Antibody mutations against a Streptomyces glyoxalase-family protein

The target is a glyoxalase/bleomycin resistance protein/dioxygenase from Streptomyces. The site is a patch of strands and neighboring loops where aromatic side chains lie among charged ones.

Target sequence: MARMETNRADDIGGGCGADEEVIPVLRVADAAVAVAWYARLGFVQQWEHRFEPGLPVFTEVARGRVRLFLSEHMGDARPDTLVHLRVTDLDAVAAEFGAEPEEQPWGRETELRDPDGNRLRVGSVDG

The binder is an antibody Fv with this starting sequence: VH: EVQLQQSGVELVRAGSSVKMSCKASGYNISHGPMNWVKQRPGQGLEWIGYNFALFDYVAYNEKFKGKTTLTVDKSSSTAYMQLRSLTSEDSAVYFCARDVNTKTSESGTYWGQGTTLTVSS VL: DIQMTQIPSSLSASLGDRVSISCRASQDIDDDLNWYQQKPDGTIKLLIYFADNLESGVPSRFSGSGSGTDYSLTISNLEQEDIATYFCQQHYSTPYTFGGGTKLEIK

In silico complex, binder last:
């Protein structure tokens, strides 16, 4: 309680929202397989954790400031989740996956499916 | 780059408590377990527990469960370990360590430099 | 608790030698085994994770092997900087227990 007023004043005057983030949780059947797939998109695994032997793995992959959680736990996320991803290297991503970006009113994009059916609509930061 | 910077040497009296710190930089302290490890002079390493702040979850080695409290202050990016009811058996070097435990990460596991605790009678 | 038996407790070898350190778990740990190096100044770093994966920045003269309950760390072409104490740790089930350590000296 007593520390709140100082922190709130700093938050108002500074970049308090700069540390806030949203991290999507995607359901995956096998974290190792998923991590390998997301590595083709330039994501690097940051950590993984299993709370007890035999339980599902939970992991984070990141690409620059973009972070995703990948969970083997069936209750954490639904299959077939859609995420929009804006990248600086759309043509390189498209080439890696043998995809052809399509022109949309908001810019070029392509939709990729990970091994578990999660959908990534990948567009350029320019569009 | 990831760095874990631990607080300085502690000399304390038996029966008292001590709270040592581990300041994390280069990553979000909430993302991944922060482990604590004890090493008595001339002896091996003993895992104390971890705090996984993202989940508000603490795991303790049963040997230390009544002895220690592990906390994380997310706003200062600092993990803490408090030891209570100190005895000479608590004299040791204590390490914090970030556990990444992956096959694909460049970031690896990082260890703090250790905090030396000496408990005097 | 999973017991980790590490041998030898100490080891003396010459520059350029090849040495191996053994670590045995009291139960199957599904290859979830780390190797650490502690230099004489007390600093600790990870060498090997998941039994046989070399941590980034660790020289290729270090290697890990094994499965189930039996694991090894091998150091080829020993160098002066390899003077250290080496520890295994199972990371399969809490408490994440360590082996007793192997102190390596270069004679």
């Amino acid at each position: 309680m007593a520390r709140m007023e100082t922190n709130r004043a700093d938050d108002i005057g500074g970049g308090c929202g700069a540390d806030e983030e949203v991290i999507p949780v995607l359901r995956v059947a096998d974290a190792a397989v998923a991590v390998a797939w997301y590595a083709r998109l330039g994501f690097v695994q940051q950590w993984e954790h299993r709370f007890e032997p035999g339980l599902p793995v939970f992991t984070e992959v990141a690409r620059g400031r973009v972070r995703l959680f990948l969970s083997e736990h069936m209750g954490d996320a639904r299959p077939d989740t859609l995420v929009h991803l804006r990248v600086t290297d759309l043509d390189a991503v498209a080439a890696e996956f043998g995809a052809e970006p399509e022109e949309q009113p908001w810019g070029r994009e392509t939709e990729l499916r990970d091994p578990d059916g999660n959908r990534l609509r990948v567009g350029s930061v320019d569009g | 780059e990831v760095q874990l910077q631990q607080s300085g040497v502690e000399l304390v009296r038996a029966g008292s408590s001590v709270k040592m710190s581990c300041k994390a930089s280069g990553y979000n302290i909430s993302h991944g377990p922060m482990n604590w490890v004890k090493q008595r002079p001339g002896q091996g390493l003993e895992w104390i527990g971890y705090n996984f702040a993202l989940f508000d979850y603490v795991a303790y080695n049963e040997k230390f469960k009544g002895k220690t409290t592990l906390t994380v202050d997310k706003s200062s990016s600092t993990a803490y370990m408090q030891l209570r009811s100190l005895t000479s058996e608590d004299s040791a070097v204590y390490f914090c360590a970030r556990d990444v435990n992956t096959k694909t990460s460049e970031s690896g596991t990082y260890w703090g430099q250790g905090t030396t605790l000496t408990v005097s009678s | 608790d999973i017991q980790m038996t590490q041998i030898p407790s100490s080891l003396s070898a010459s520059l350029g030698d090849r040495v191996s350190i053994s670590c045995r778990a009291s139960q199957d740990i599904d290859d979830d085994l780390n190797w650490y190096q502690q230099k004489p100044d007390g600093t600790i770093k990870l060498l090997i994770y998941f039994a046989d994966n070399l941590e980034s920045g660790v020289p290729s003269r270090f290697s890990g092997s094994g499965s189930g309950t039996d694991y090894s760390l091998t150091i080829s072409n020993l160098e002066q900087e390899d003077i250290a104490t080496y520890f295994c740790q199972q990371h399969y089930s809490t408490p994440y227990t360590f082996g007793g350590g192997t102190k390596l000296e270069i004679k």

All structures and binding effects here are inferred by computation, not observed in experiments. Antibody residues are marked HC (heavy chain) or LC (light chain), and all others belong to the target. Numbering runs sequentially along each chain instead of following an antibody scheme.

At the start, CDR-H2 lies against target W47, H49, F51, F58 and F69. CDR-H1 reaches W47, H49 and E60, CDR-H3 meets the strand around Q45 to E48, and the light chain touches R50 and P53.

1. HC G32 in CDR-H1 only grazes target W47, while HC T102 in CDR-H3 rests against Q45, W47 and E48. What do HC G32→P and HC T102→V do together?

Result: The variant scores above the starting design, and both mutations are carried forward. HC P32 presses against W47, while HC V102 has no lasting contact. HC K103 now meets E48 and LC T94 gains a backbone hydrogen bond with E52, though HC H31 loses its backbone bond to W47. Proline may offer the indole ring a firmer nonpolar surface, but neither mutation is tested alone.

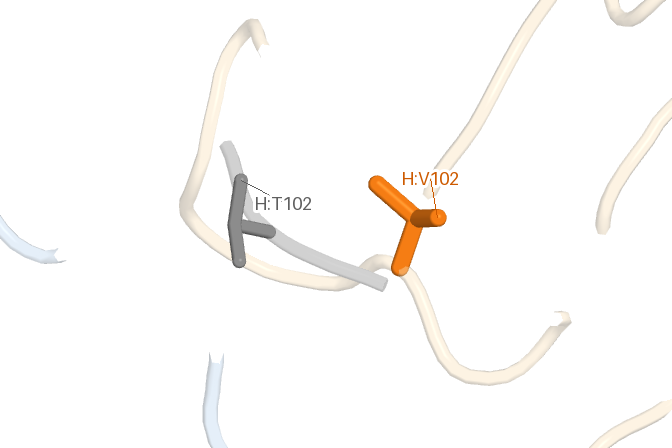
HC T102→V is shown with no target residue near enough to draw; in close-ups, old side chains are gray, new ones orange and target residues blue. Throughout, dashed lines are the polar contacts of just the one model drawn; the text goes by what most predictions agree on, which may be fewer bonds.

2. In CDR-L3, LC T94 touches and hydrogen-bonds to target E52, and LC Y96 brushes H49. How does a variant with LC T94→S and LC Y96→S compare?

Result: It scores far below the best design so far. The antibody shifts, LC S94 hardly reaches E52, LC S96 has no stable contact, and LC S93 stops resting on P53. The two smaller side chains probably leave this loop poorly supported.

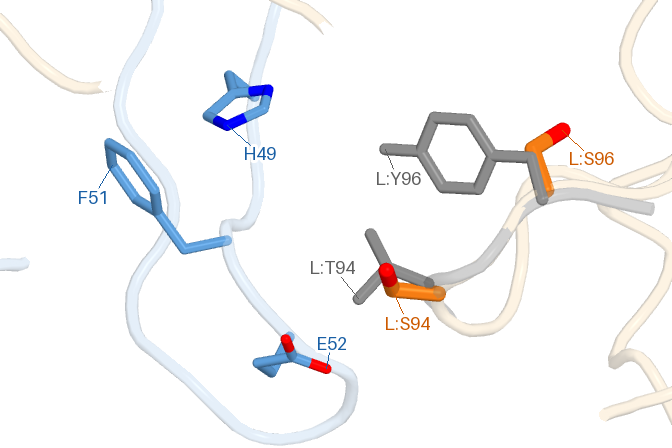
LC T94→S and LC Y96→S are shown with target H49, F51 and E52.

3. HC F55 in CDR-H2 lies against target F51 and F58, and HC S107 in CDR-H3 skims Q46. What follows from HC F55→I with HC S107→T?

Result: The pair is predicted to destabilize the complex greatly, and the antibody cannot be placed reliably. Branched isoleucine may fit the two target rings less well than phenylalanine does, although the second mutation could contribute.

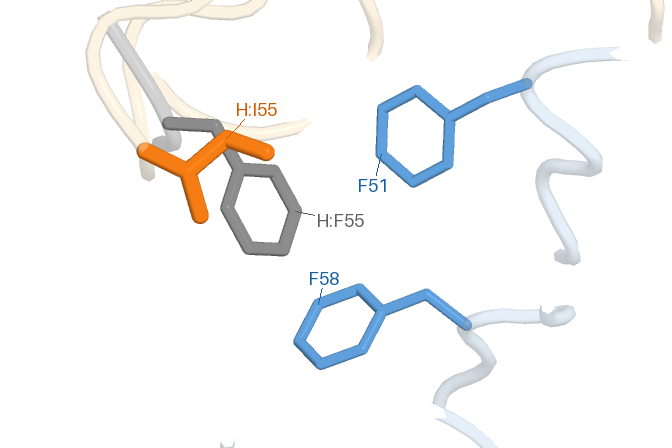
HC F55→I is shown with target F51 and F58.

4. HC H31 in CDR-H1 contacts target W47 and F69 and hydrogen-bonds to E60. HC F52 in CDR-H2 sits against W47, H49 and F51. How do HC H31→Y and HC F52→H fare?

Result: This variant is far inferior by the score, and its pose is too uncertain to read contacts from. A more polar ring amid the aromatic residues, a bulkier one near E60, or both could be responsible.

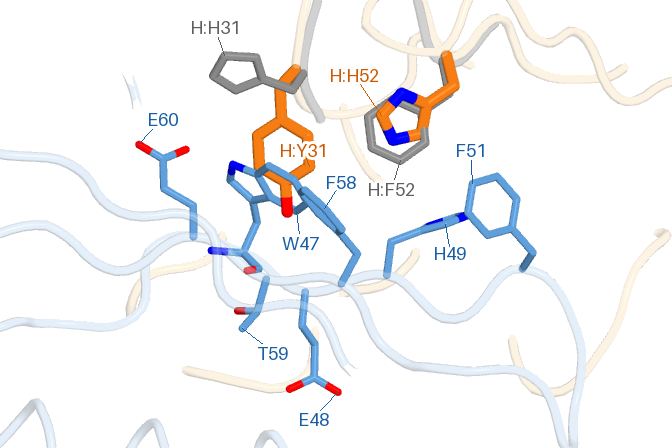
HC H31→Y and HC F52→H are overlaid on the earlier pose, near target W47, H49, F51 and E60.

5. In CDR-L3, LC Y92 leans on target P53, and LC T94 hydrogen-bonds to E52. What happens with LC Y92→V and LC T94→Y?

Result: The variant scores far below the best design so far, with no dependable binding arrangement. Valine lacks the flat face that suits a proline ring, and tyrosine may be too long to reproduce threonine's bonds.

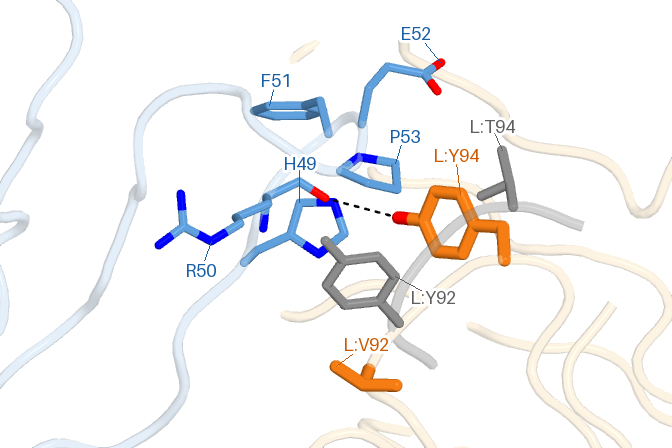
LC Y92→V and LC T94→Y appear beside target H49 through P53.

6. HC Y50 in CDR-H2 both touches and hydrogen-bonds to target H49, while HC K103 in CDR-H3 lies along E48. What is the effect of HC Y50→S with HC K103→N?

Result: Strong destabilization is predicted, and the model finds no convincing pose. Serine is probably too short to replace tyrosine at H49, and asparagine removes a positive charge near E48. The two effects cannot be separated.

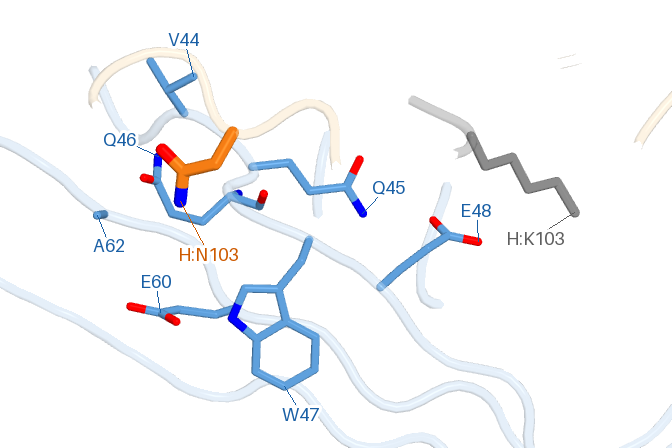
HC K103→N is overlaid on the earlier pose, with target V44 through E48, E60 and A62.

7. HC N28 in CDR-H1 is in faint contact with target E21, and HC T104 in CDR-H3 rests on Q45. Where do HC N28→H and HC T104→S leave the design?

Result: It scores about the same, and neither mutation is kept. HC H28 makes no consistent contact, while HC S104 hydrogen-bonds to the backbone of Q45. That bond may offset the lost packing.

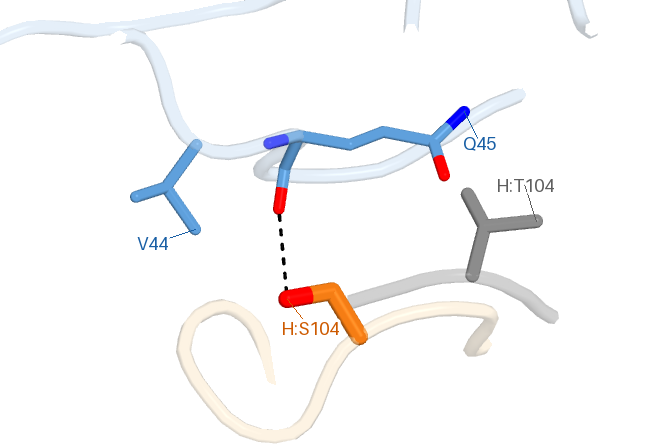
HC T104→S is shown in the new pose with target V44 and Q45.

8. HC Y50 hydrogen-bonds to target H49, and LC Y92 lies against P53. What if both tyrosines change, through HC Y50→L and LC Y92→M?

Result: By the score, the variant is far inferior, and its placement is uncertain. Both replacements are hydrophobic, which suggests that nonpolar bulk alone is not enough at one or both positions.

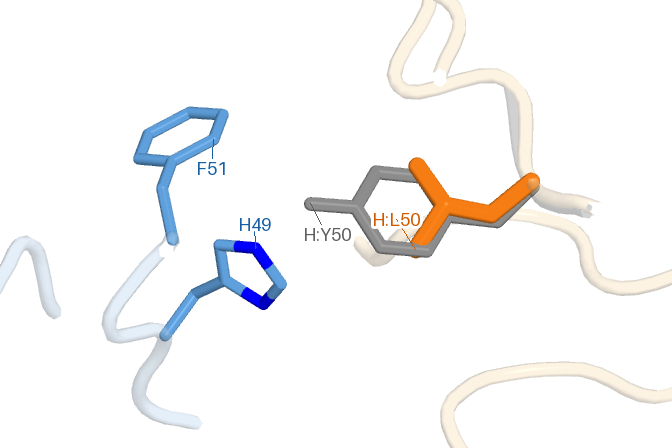
HC Y50→L is overlaid on the earlier pose, beside target H49 and F51.

9. HC H31 touches target W47 and F69 and hydrogen-bonds to E60, whereas HC N101 in CDR-H3 merely brushes E48, H49 and R50. What comes of HC H31→R and HC N101→R?

Result: The pair is predicted to stabilize the complex, and this variant becomes the best design so far. HC R31 forms salt bridges with E21 and E60 and still lies against W47 and F69, despite the nearby positive charge of target R67. HC R101 only grazes E48. HC V102 settles against Q45, W47 and E48, as HC K103 leaves E48. The contacts suggest that HC R31 matters more, since it reaches both acids, but the mutations are not isolated.

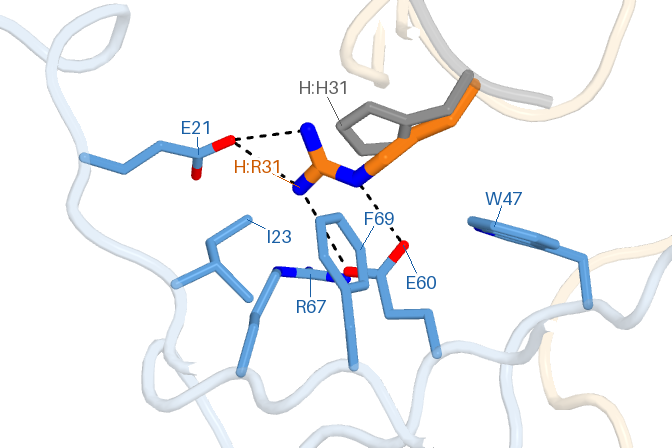
HC H31→R is shown among target E21, I23, W47, E60, R67 and F69.

10. HC L54 in CDR-H2 contacts target F69, and LC Y92 contacts P53. How does the design respond to HC L54→Q with LC Y92→V?

Result: It scores far below the best design so far, and no trustworthy pose emerges. A polar amide may suit F69 poorly. However, every variant that replaces LC Y92 also falls steeply, always alongside another mutation, so the cause remains open.

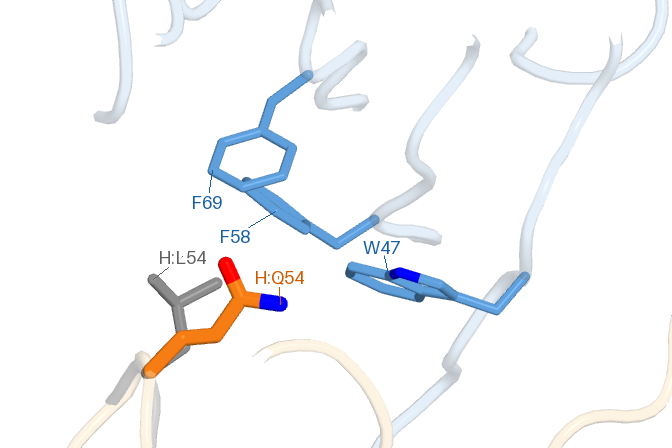
HC L54→Q is overlaid on the earlier pose, with target W47, F58 and F69.

11. HC Y50 packs and hydrogen-bonds with target H49, while HC S107 now has no regular partner on the target. What do HC Y50→W and HC S107→T bring?

Result: The variant is inferior by the score. HC W50 touches H49 and F51 without the hydrogen bond, and HC T107 stays clear of the target. The antibody moves, and LC T94 loses its backbone bond to E52. The larger ring may preserve packing while disturbing the neighboring fit.

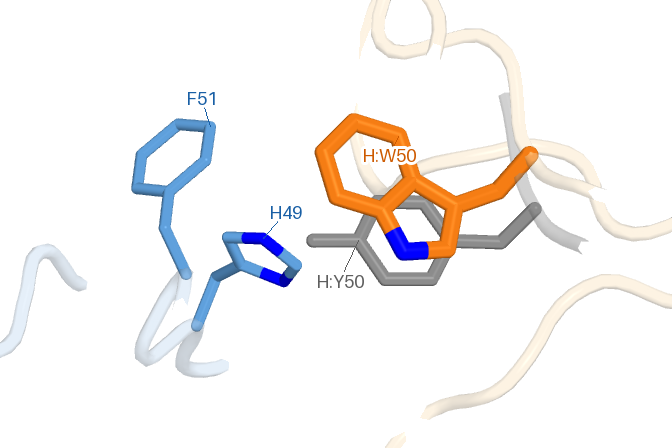
HC Y50→W is shown with target H49 and F51.

12. HC P32 sits against target W47, and HC S105 in CDR-H3 has no persistent contact. What is the outcome of HC P32→G with HC S105→A?

Result: These mutations are predicted to destabilize the complex. HC G32 scarcely reaches W47, and HC A105 finds no partner. In the altered pose, HC R31 loses its salt bridge to E21 and its packing with F69, and HC P33 leaves H49. This supports the inference that proline helps position CDR-H1.

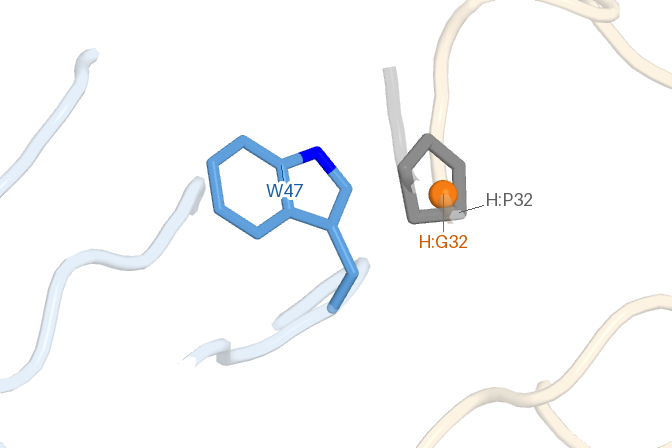
HC P32→G is shown with target W47.

13. HC R31 bridges target E21 and E60, and HC E106 in CDR-H3 lightly touches Q46. How do HC R31→H and HC E106→S compare?

Result: The variant scores below the best design so far. HC H31 hydrogen-bonds to W47 and E60 and still meets F69, but the salt bridges are gone. HC S106 only skims Q45 and Q46. Together with variant 9, this points to arginine's charge and reach as useful here.

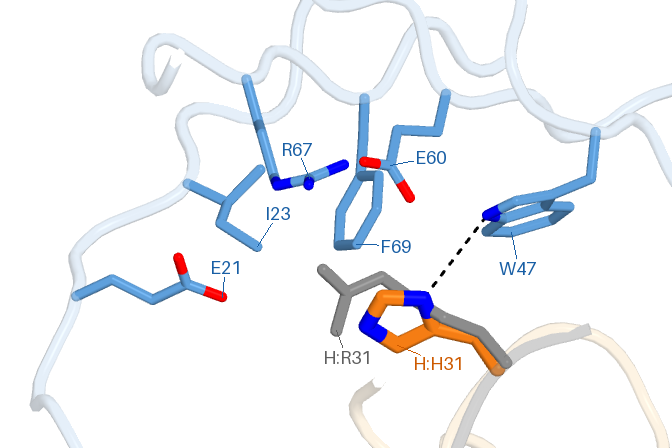
HC R31→H appears with target E21, I23, W47, E60, R67 and F69.

14. HC S105 has no sustained contact with the target. What does HC S105→D do on its own?

Result: The score is essentially unchanged, and the mutation is not carried forward. HC D105 also stays free of the target, which may be why its charge is tolerated.

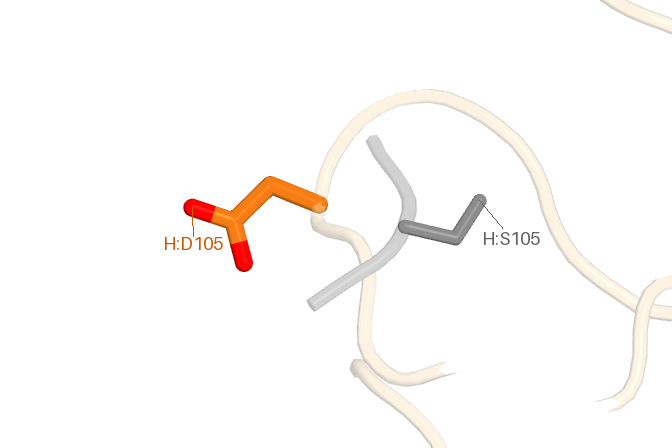
HC S105→D is shown in the new pose, with no target residue close enough to draw.

15. HC D99 in CDR-H3 has no stable contact with the target. What does HC D99→I do on its own?

Result: This variant is superior by the score and becomes the best design so far. HC I99 makes no lasting contact either, so direct packing does not explain the gain. Nearby, HC R101 now lies against E48 and forms a backbone-to-backbone hydrogen bond with it, while approaching the like-charged R50. HC P33 loses its packing with H49, as does HC V102 with E48. The mutation may act indirectly, by favoring a loop shape that pairs with the target strand.

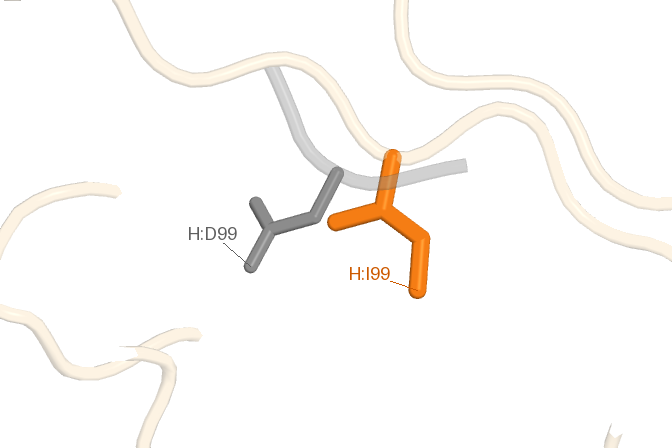
HC D99→I is shown, with no target residue within drawing range.

16. HC P32 rests against target W47. What happens with HC P32→W?

Result: The mutation is predicted to destabilize the complex severely and is not kept. HC W32 contacts Q46 and W47, but the antibody is displaced, and HC R31 loses its salt bridge to E60 and its packing with W47 and F69. Added bulk, or the loss of proline's rigidity, probably moves this neighbor out of position.

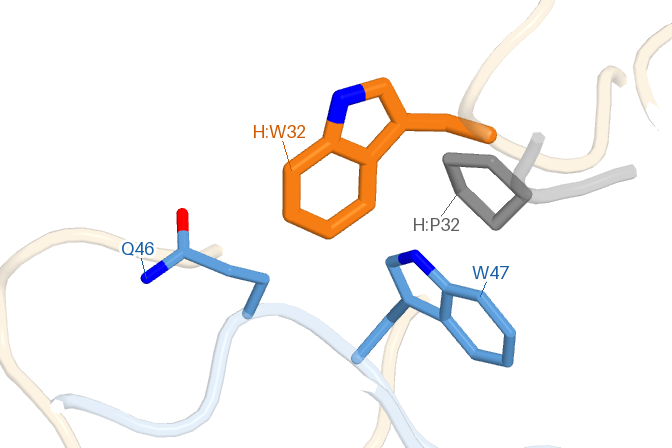
HC P32→W is shown with target Q46 and W47.

The best design overall is variant 15, which carries HC H31→R, HC G32→P, HC D99→I, HC N101→R and HC T102→V with an unchanged light chain. It scores far above the start, and its interface is predicted with confidence.

Final sequence: VH: EVQLQQSGVELVRAGSSVKMSCKASGYNISRPPMNWVKQRPGQGLEWIGYNFALFDYVAYNEKFKGKTTLTVDKSSSTAYMQLRSLTSEDSAVYFCARIVRVKTSESGTYWGQGTTLTVSS VL: DIQMTQIPSSLSASLGDRVSISCRASQDIDDDLNWYQQKPDGTIKLLIYFADNLESGVPSRFSGSGSGTDYSLTISNLEQEDIATYFCQQHYSTPYTFGGGTKLEIK

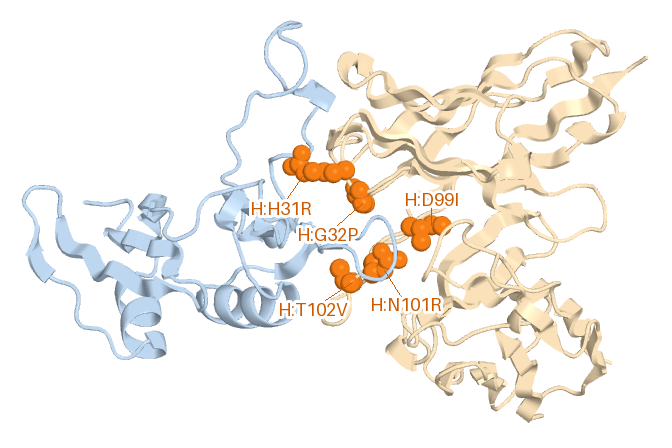
The final complex is shown with the target pale blue, the antibody pale orange and the side chains that differ from the start as orange spheres.

What does this target want from a binder? The predictions favor aromatic and nonpolar cover for its rings: HC F52 against W47, H49 and F51, HC F55 against F51 and F58, HC Y57 against F51, and HC L54 against F69. HC Y50 offers H49 both a ring and a hydrogen bond. Beside this patch, they favor a long, positive side chain at HC 31 to reach E21 and E60, followed by compact, rigid proline at HC 32 against W47.

Along the target strand, the favored design has isoleucine instead of aspartate at HC 99, backbone pairing between HC R101 and E48, and HC V102 against Q45 and W47. At the adjoining loop, it keeps the ring of LC Y92 on P53 and the small, hydrogen-bonding LC T94 at E52. Modest changes at HC 28, HC 104 and HC 105 appear tolerable.

The predictions argue against glycine or tryptophan at HC 32, replacing HC Y50 or LC Y92, resizing LC T94, and making the nonpolar CDR-H2 contacts smaller or more polar. Most of these warnings rest on paired mutations, so they are firmer for the combinations than for any single residue.